The target was DNA-directed RNA polymerase subunit beta from Nocardia panacis.

Target sequence: METKADPADTSEARYTHYRNVFGLPATLDFGTGRITVRTSPSLGAVVMPADLGEWVRAHLTRASGGCPPIMCDPVSGRWTALVCPDTGRPDRDLYRKLGRLGVALIGVGLDVDLPTPALAGVEHRGWVVEPCEDAALPPWVVVSAAIGACVVRMALDA

Starting binder: MKLDLKPGDEVQFILRSPEGPESVIYRLEKEAQEMIEKFLKIAAQFSNVKKLVRLPSGKEIEL

This is the structural model for those sequences.
Amino acid sequence: METKADPADTSEARYTHYRNVFGLPATLDFGTGRITVRTSPSLGAVVMPADLGEWVRAHLTRASGGCPPIMCDPVSGRWTALVCPDTGRPDRDLYRKLGRLGVALIGVGLDVDLPTPALAGVEHRGWVVEPCEDAALPPWVVVSAAIGACVVRMALDA
Amino acid sequence: MKLDLKPGDEVQFILRSPEGPESVIYRLEKEAQEMIEKFLKIAAQFSNVKKLVRLPSGKEIEL
């Protein structure tokens, strides 16, 4: 068993895996080794604090529909879930509630960094929940409901 | 950076790509000043974005 970094684990290999196995519309920057997906009407991102993210992961893992792909960023202390965006417009009250929680729903047209092998730079990201080969991304409304439930439970557990 | 806001003012915290698409991350009336750091931590997840505060007047301040 290898206890060190796998030399076959390269940005090109991960990029190919993201596209061909997970079906993510990833782009590889050959100069940096960064891999990104662009948010679109079918692919969104929800950024949240890591402690809330862990509660949300546990909550959704118990749900029959399962948990979305979730990546971590130890430097910022933020977790990012990939979701299917809601076609409606978030209202002003929702934005305020999400803001107080440190949660952001990302709109269309921004590049989200995906985990790469660790040797490329100063930031390091990993999967908390890996994408599934044939899994549809859960809708934002499912994730937002989970956030609401978890905030109540976190307050009671404090 | 210090934001000069009046009661009832709403500001938008925005990430904008070079191609023009943008995402409104926060819409805040009070306490917008204290949300700058949280916004920057969100922004750190994304490559090649402008980080903007849009005032009620429509004026934009780049962070």

Nothing was measured in a lab: every structure and outcome here was a computational prediction.

## Variant 1: positions 47 and 49

S47→A and V49→I altered a binder loop, where S47 hydrogen-bonded to target R34 and D113 and V49 grazed target L110. Together they worsened predicted binding greatly, so the starting design remained the parent. The variant could not be placed reliably, perhaps because alanine lacks the hydroxyl that suited those charged partners.

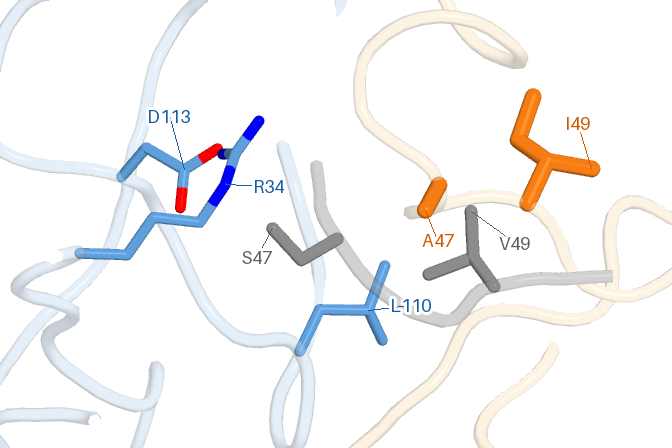
S47→A and V49→I overlaid on the parent's pose near target R34, L110 and D113, with old side chains gray, new ones orange and target residues blue. The close-ups each come from a single predicted structure, whose polar contacts are dashed; the discussion ignores those that don't recur across predictions.

## Variant 2: positions 23 and 24

S23→V and V24→F changed the binder's second strand. S23 had hydrogen-bonded to the target's G107 backbone and touched its L110, while V24 had brushed its Y95. Given these edits, the model expected greatly diminished binding. No dependable pose emerged; valine's side chain cannot make that hydrogen bond, though the bulky phenylalanine may also have mattered.

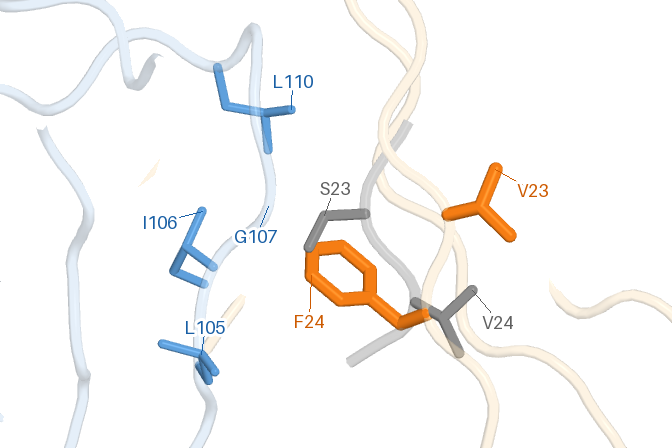
S23→V and V24→F overlaid on the parent's pose near target I106, G107 and L110.

## Variant 3: positions 27 and 44

R27→F replaced a second-strand arginine that touched target Y95 and lay near target R92. A44→S changed a helix residue whose backbone hydrogen-bonded to target R125. The pair appeared to improve predicted binding, and this variant became the parent.

F27 rested against target G99, S44 kept the backbone bond, and binder Y26, E31 and F46 gained contact with target R92, R100 and D111, respectively, while some other contacts lapsed. Relief of repulsion between the arginines was a plausible reason, but neither edit was tested alone.

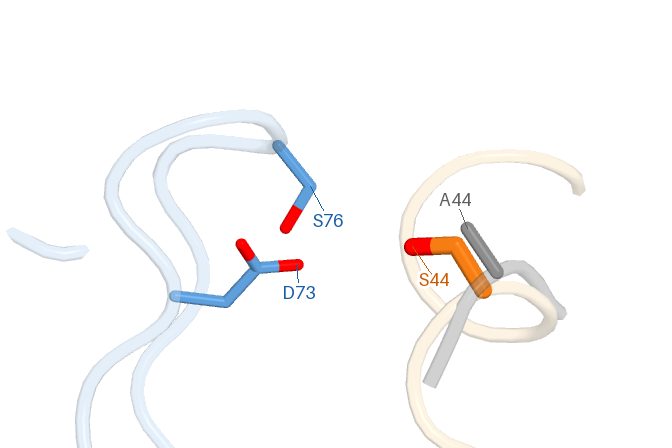
A44→S with target D73 and S76.

## Variant 4: positions 23 and 45

S23→T changed the partner of target G107. Q45→R replaced a helix glutamine that lay against target V47, D73 and R78 and hydrogen-bonded to D73, S76 and, backbone to backbone, D113. The binder bearing both was predicted to underperform the parent by far. Its placement was uncertain: arginine may have been too long for the glutamine's site, or threonine's methyl may have crowded the strand.

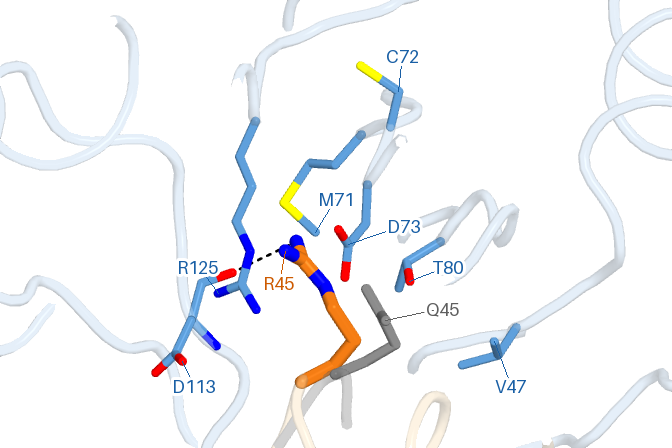
Q45→R among target V47, D73, D113 and R125.

## Variant 5: positions 38 and 41

K38→R and K41→R exchanged two helix lysines. K38 had hydrogen-bonded to the target's R100 backbone, and K41 had touched target S76 and the like-charged R78. The model expected binding to fall, and the parent was kept. Binder R38 retained the bond, and R41 added one to the S76 backbone, so the contacts did not explain the decline.

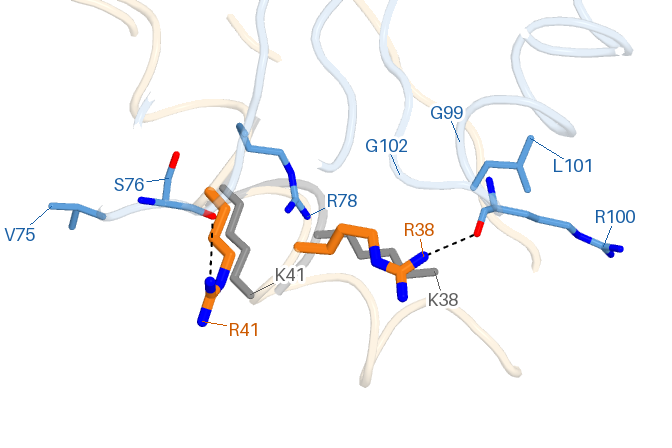
K38→R and K41→R near target S76, R78 and R100.

## Variant 6: positions 42 and 46

I42→W and F46→Y enlarged two hydrophobic binder residues. Helix residue I42 had met target V47 and A104, and loop residue F46 had nestled among target V47, I106, L110, D111 and V112. The edits made predicted binding much worse. No reliable complex formed, suggesting that this largely nonpolar patch had little room for an indole ring, an added hydroxyl, or both.

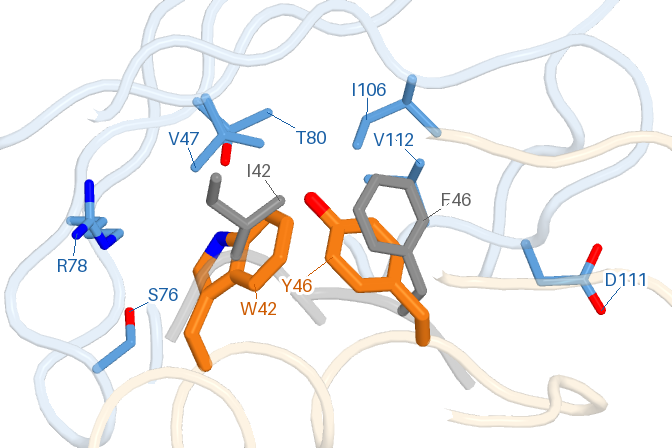
I42→W and F46→Y against target V47, R78, I106 and V112.

## Variant 7: positions 31 and 42

E31→Q neutralized a helix glutamate salt-bridged to target R100, and I42→L reshaped the side chain facing target V47 and A104. Given this pair, the model expected sharply diminished binding. It settled on no clear pose. Although both edits were conservative, either the lost charge or the shifted branch point could have been costly.

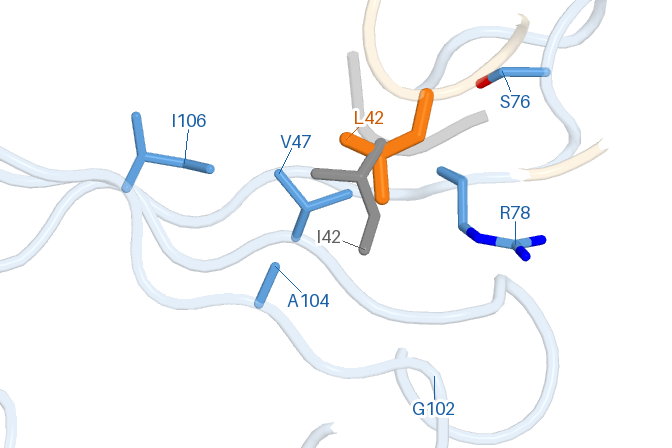
I42→L beside target V47, A104 and I106.

## Variant 8: positions 28 and 46

L28→Y replaced a second-strand leucine touching target R96, while F46→Y again added a hydroxyl at the patch around target V47 and I106. This appeared to impair predicted binding severely. The binder again had no trustworthy placement, which cast suspicion on the shared tyrosine at 46 without isolating it.

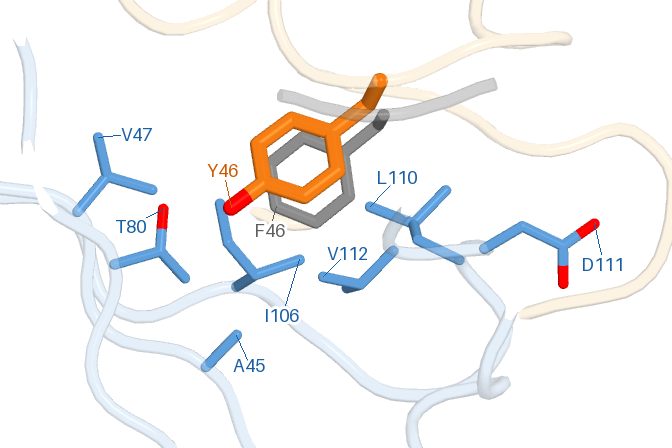
F46→Y among target V47, I106, L110 and V112.

## Variant 9: positions 26 and 41

Y26→F removed the hydroxyl from a second-strand ring touching target R92, and K41→R revisited the lysine beside target S76 and R78. In the prediction, this binder performed like the parent, which was retained.

F26 touched target R92 and Y95, and R41 again bonded to the S76 backbone. Binder E31 and K38 lost their links to target R100, so those links were apparently dispensable here or offset by the gains.

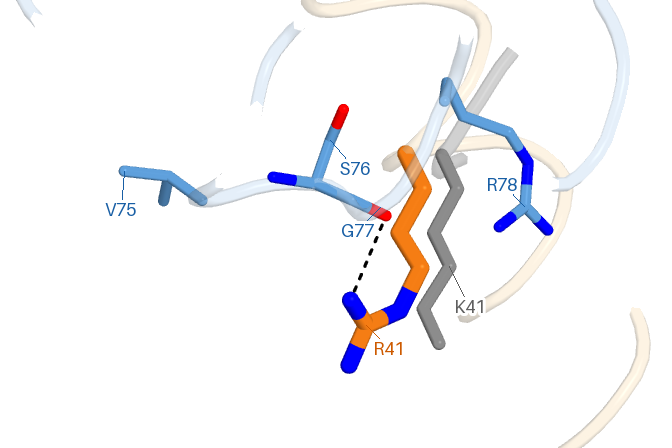
K41→R beside target S76 and R78.

## Variant 10: positions 26 and 46

Y26→R and F46→D put charges in place of the rings facing target R92 and the V47 patch, respectively. The model expected binding to fall steeply. It could not position the variant with confidence. Burying aspartate among nonpolar residues was probably unfavorable, and the new arginine may have repelled R92.

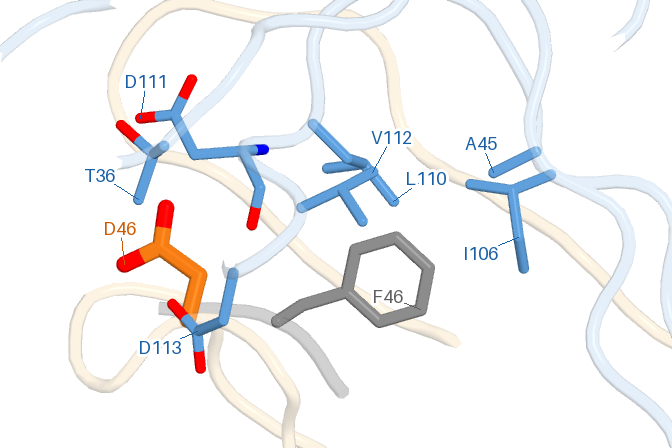
F46→D overlaid on the parent's pose near target I106, L110, D111 and D113.

## Variant 11: positions 23 and 25

S23→I and I25→Y added bulk to the second strand, where S23 bonded to target G107 and I25 touched target A104. The edits worsened predicted binding markedly. The pose was unresolved, as with valine and threonine at 23, consistent with a need for serine there, though the tyrosine may have contributed.

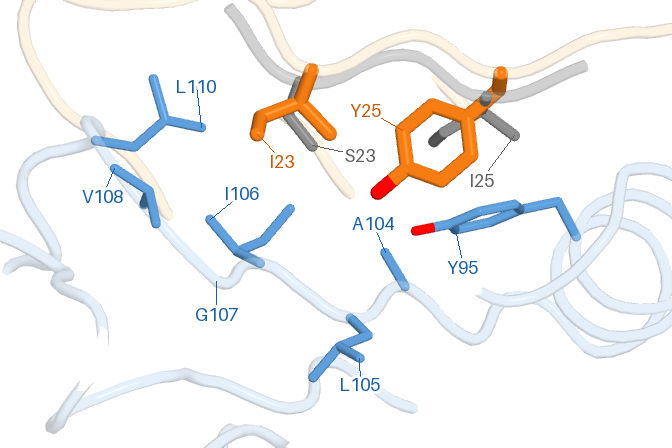
S23→I and I25→Y near target Y95, A104, I106 and G107.

## Variant 12: positions 15 and 26

L15→S shortened a first-strand leucine lying against target L110, and Y26→A removed the ring beside target R92. Given both, expected binding was far weaker. No convincing pose was found, plausibly because the smaller side chains offered too little packing surface.

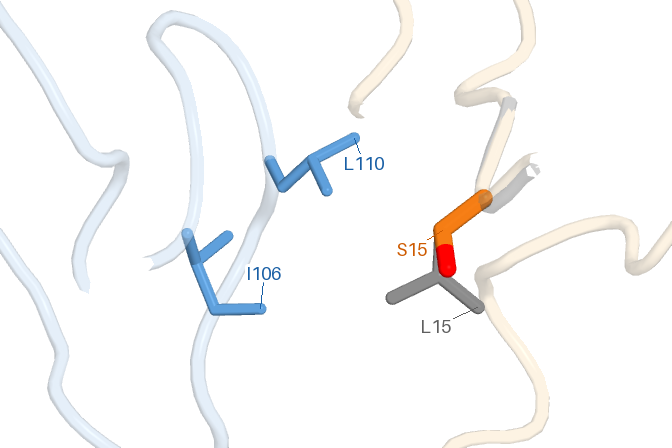
L15→S overlaid on the parent's pose near target I106 and L110.

## Variant 13: positions 23 and 46

S23→A deleted the hydroxyl bonded to target G107, and F46→H changed the ring in the target's V47 patch. The combination appeared to impair modelled binding greatly. Placement was again unreliable; the missing hydrogen bond and histidine's smaller, more polar ring were both credible causes.

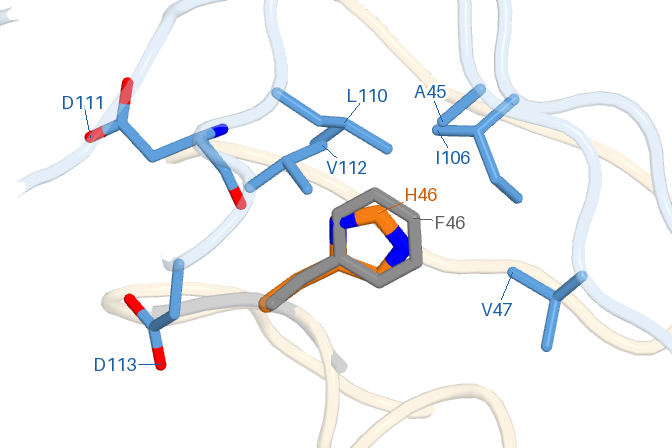
F46→H among target V47, I106, L110 and V112.

## Variant 14: positions 31 and 41

E31→R reversed the charge paired with target R100, and K41→N neutralized the lysine beside target S76 and R78. This binder was predicted to fall far short of the parent.

R31 made no lasting target contact, while N41 hydrogen-bonded to R78 and the S76 backbone. Binder Y26, F27 and S44 lost their respective contacts with target R92, G99 and R125. Repulsion from R100 may have shifted the binder.

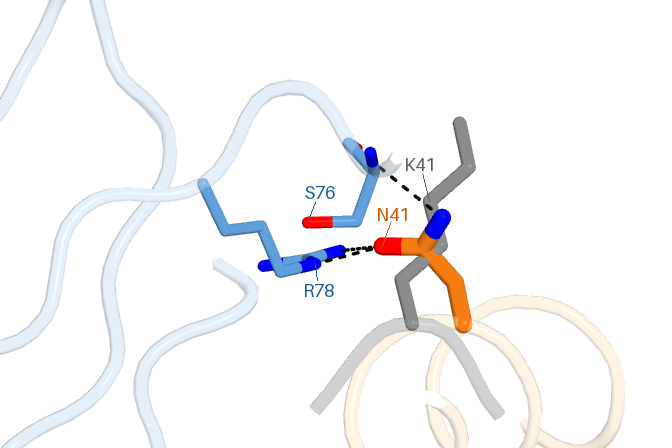
K41→N beside target S76 and R78.

## Variant 15: positions 31 and 41 again

E31→Q removed the charge facing target R100, and K41→E reversed the one near target R78. For this pair, the model expected binding to drop sharply.

Q31 still touched R100 and E41 formed a salt bridge with R78, but binder S44 and Q45 lost backbone bonds to target R125 and D113. Those losses may have mattered, since variant 9 had lost the R100 salt bridge without a net cost.

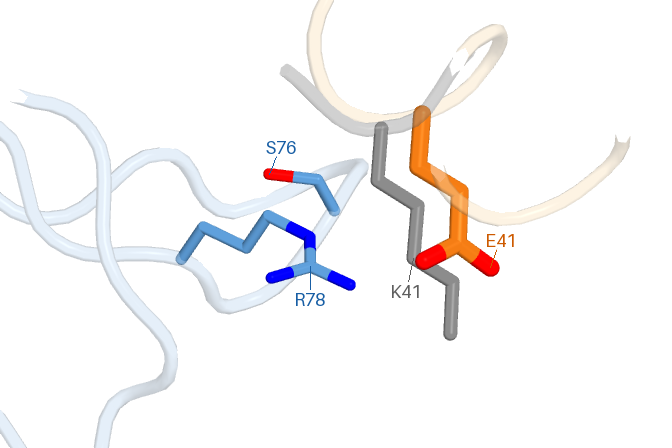
K41→E beside target S76 and R78.

## Variant 16: positions 35 and 38

M35→F and K38→E changed helix residues that had touched target G99 and bonded to the target's R100 backbone, respectively. They left predicted binding about the same and were not carried forward. F35 only skimmed target G99 and G102, while E38 formed a salt bridge with target R78, so gains and losses may have cancelled.

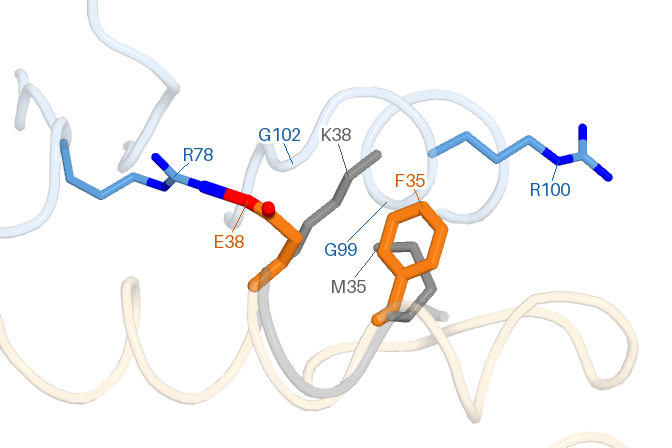
M35→F and K38→E near target R78, G99, R100 and G102.

## Variant 17: positions 21 and 25

P21→N and I25→Q placed amides in the second strand, where P21 had touched target G109 and I25 target A104. They appeared to improve predicted binding, and this variant became the parent. N21 kept the G109 contact, and Q25 only grazed target G99, V103 and A104, leaving the gain without an evident explanation at either position.

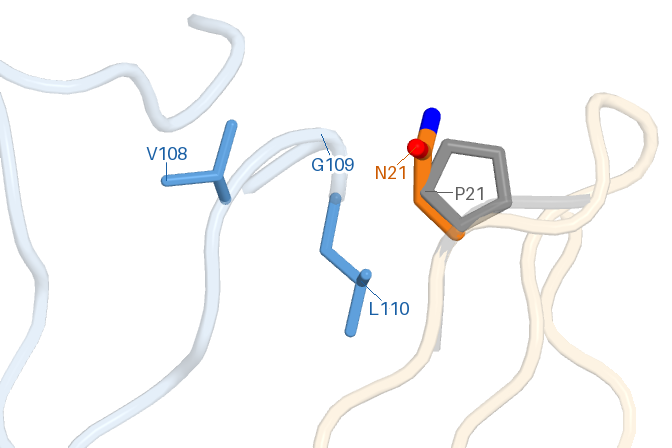
P21→N beside target V108, G109 and L110.

## What the predictions favored

Variant 17 was the best design, carrying P21→N, I25→Q, R27→F and A44→S. Its interface was modelled confidently, and its predicted binding was far better than the starting design's.

Final binder: MKLDLKPGDEVQFILRSPEGNESVQYFLEKEAQEMIEKFLKIASQFSNVKKLVRLPSGKEIEL

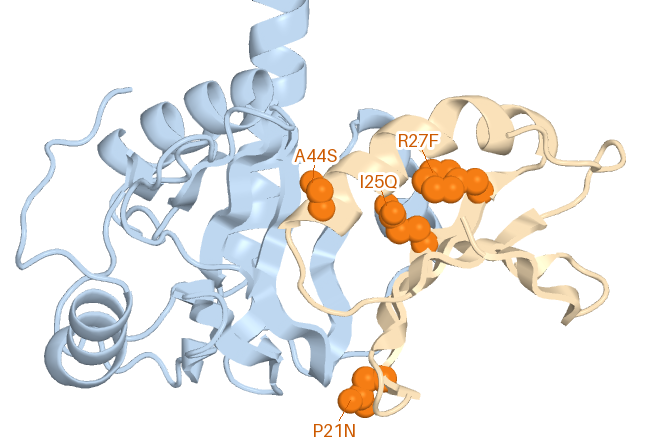
The whole final complex, with the target pale blue, the binder pale orange and side chains that differ from the start as orange spheres.

The predictions favored closely fitted nonpolar side chains over target V47, A104, I106, L110 and V112: phenylalanine at binder position 46, isoleucine at 42 and leucine at 15. Around them, they favored serine at 23 for the target's G107 backbone, glutamine at 45 for its D73 and S76, and serine at 47 for its D113. Along the target's arginine-rich helix, the best design offered aromatic rings at 26 and 27 and glutamates at 10 and 31. Amides were accommodated at 21 and 25, and positions 35 and 38 tolerated one joint change.

Because edits came in pairs, each single-position preference remained an inference. With that limit, the predictions argued against polar or charged replacements for binder F46, reshaping I42, replacing S23, Q45 or S47, trimming L15 and Y26, and placing positive charge opposite target R92 or R100. They also disfavored giving up binder E31 and K41 together, even for a new salt bridge.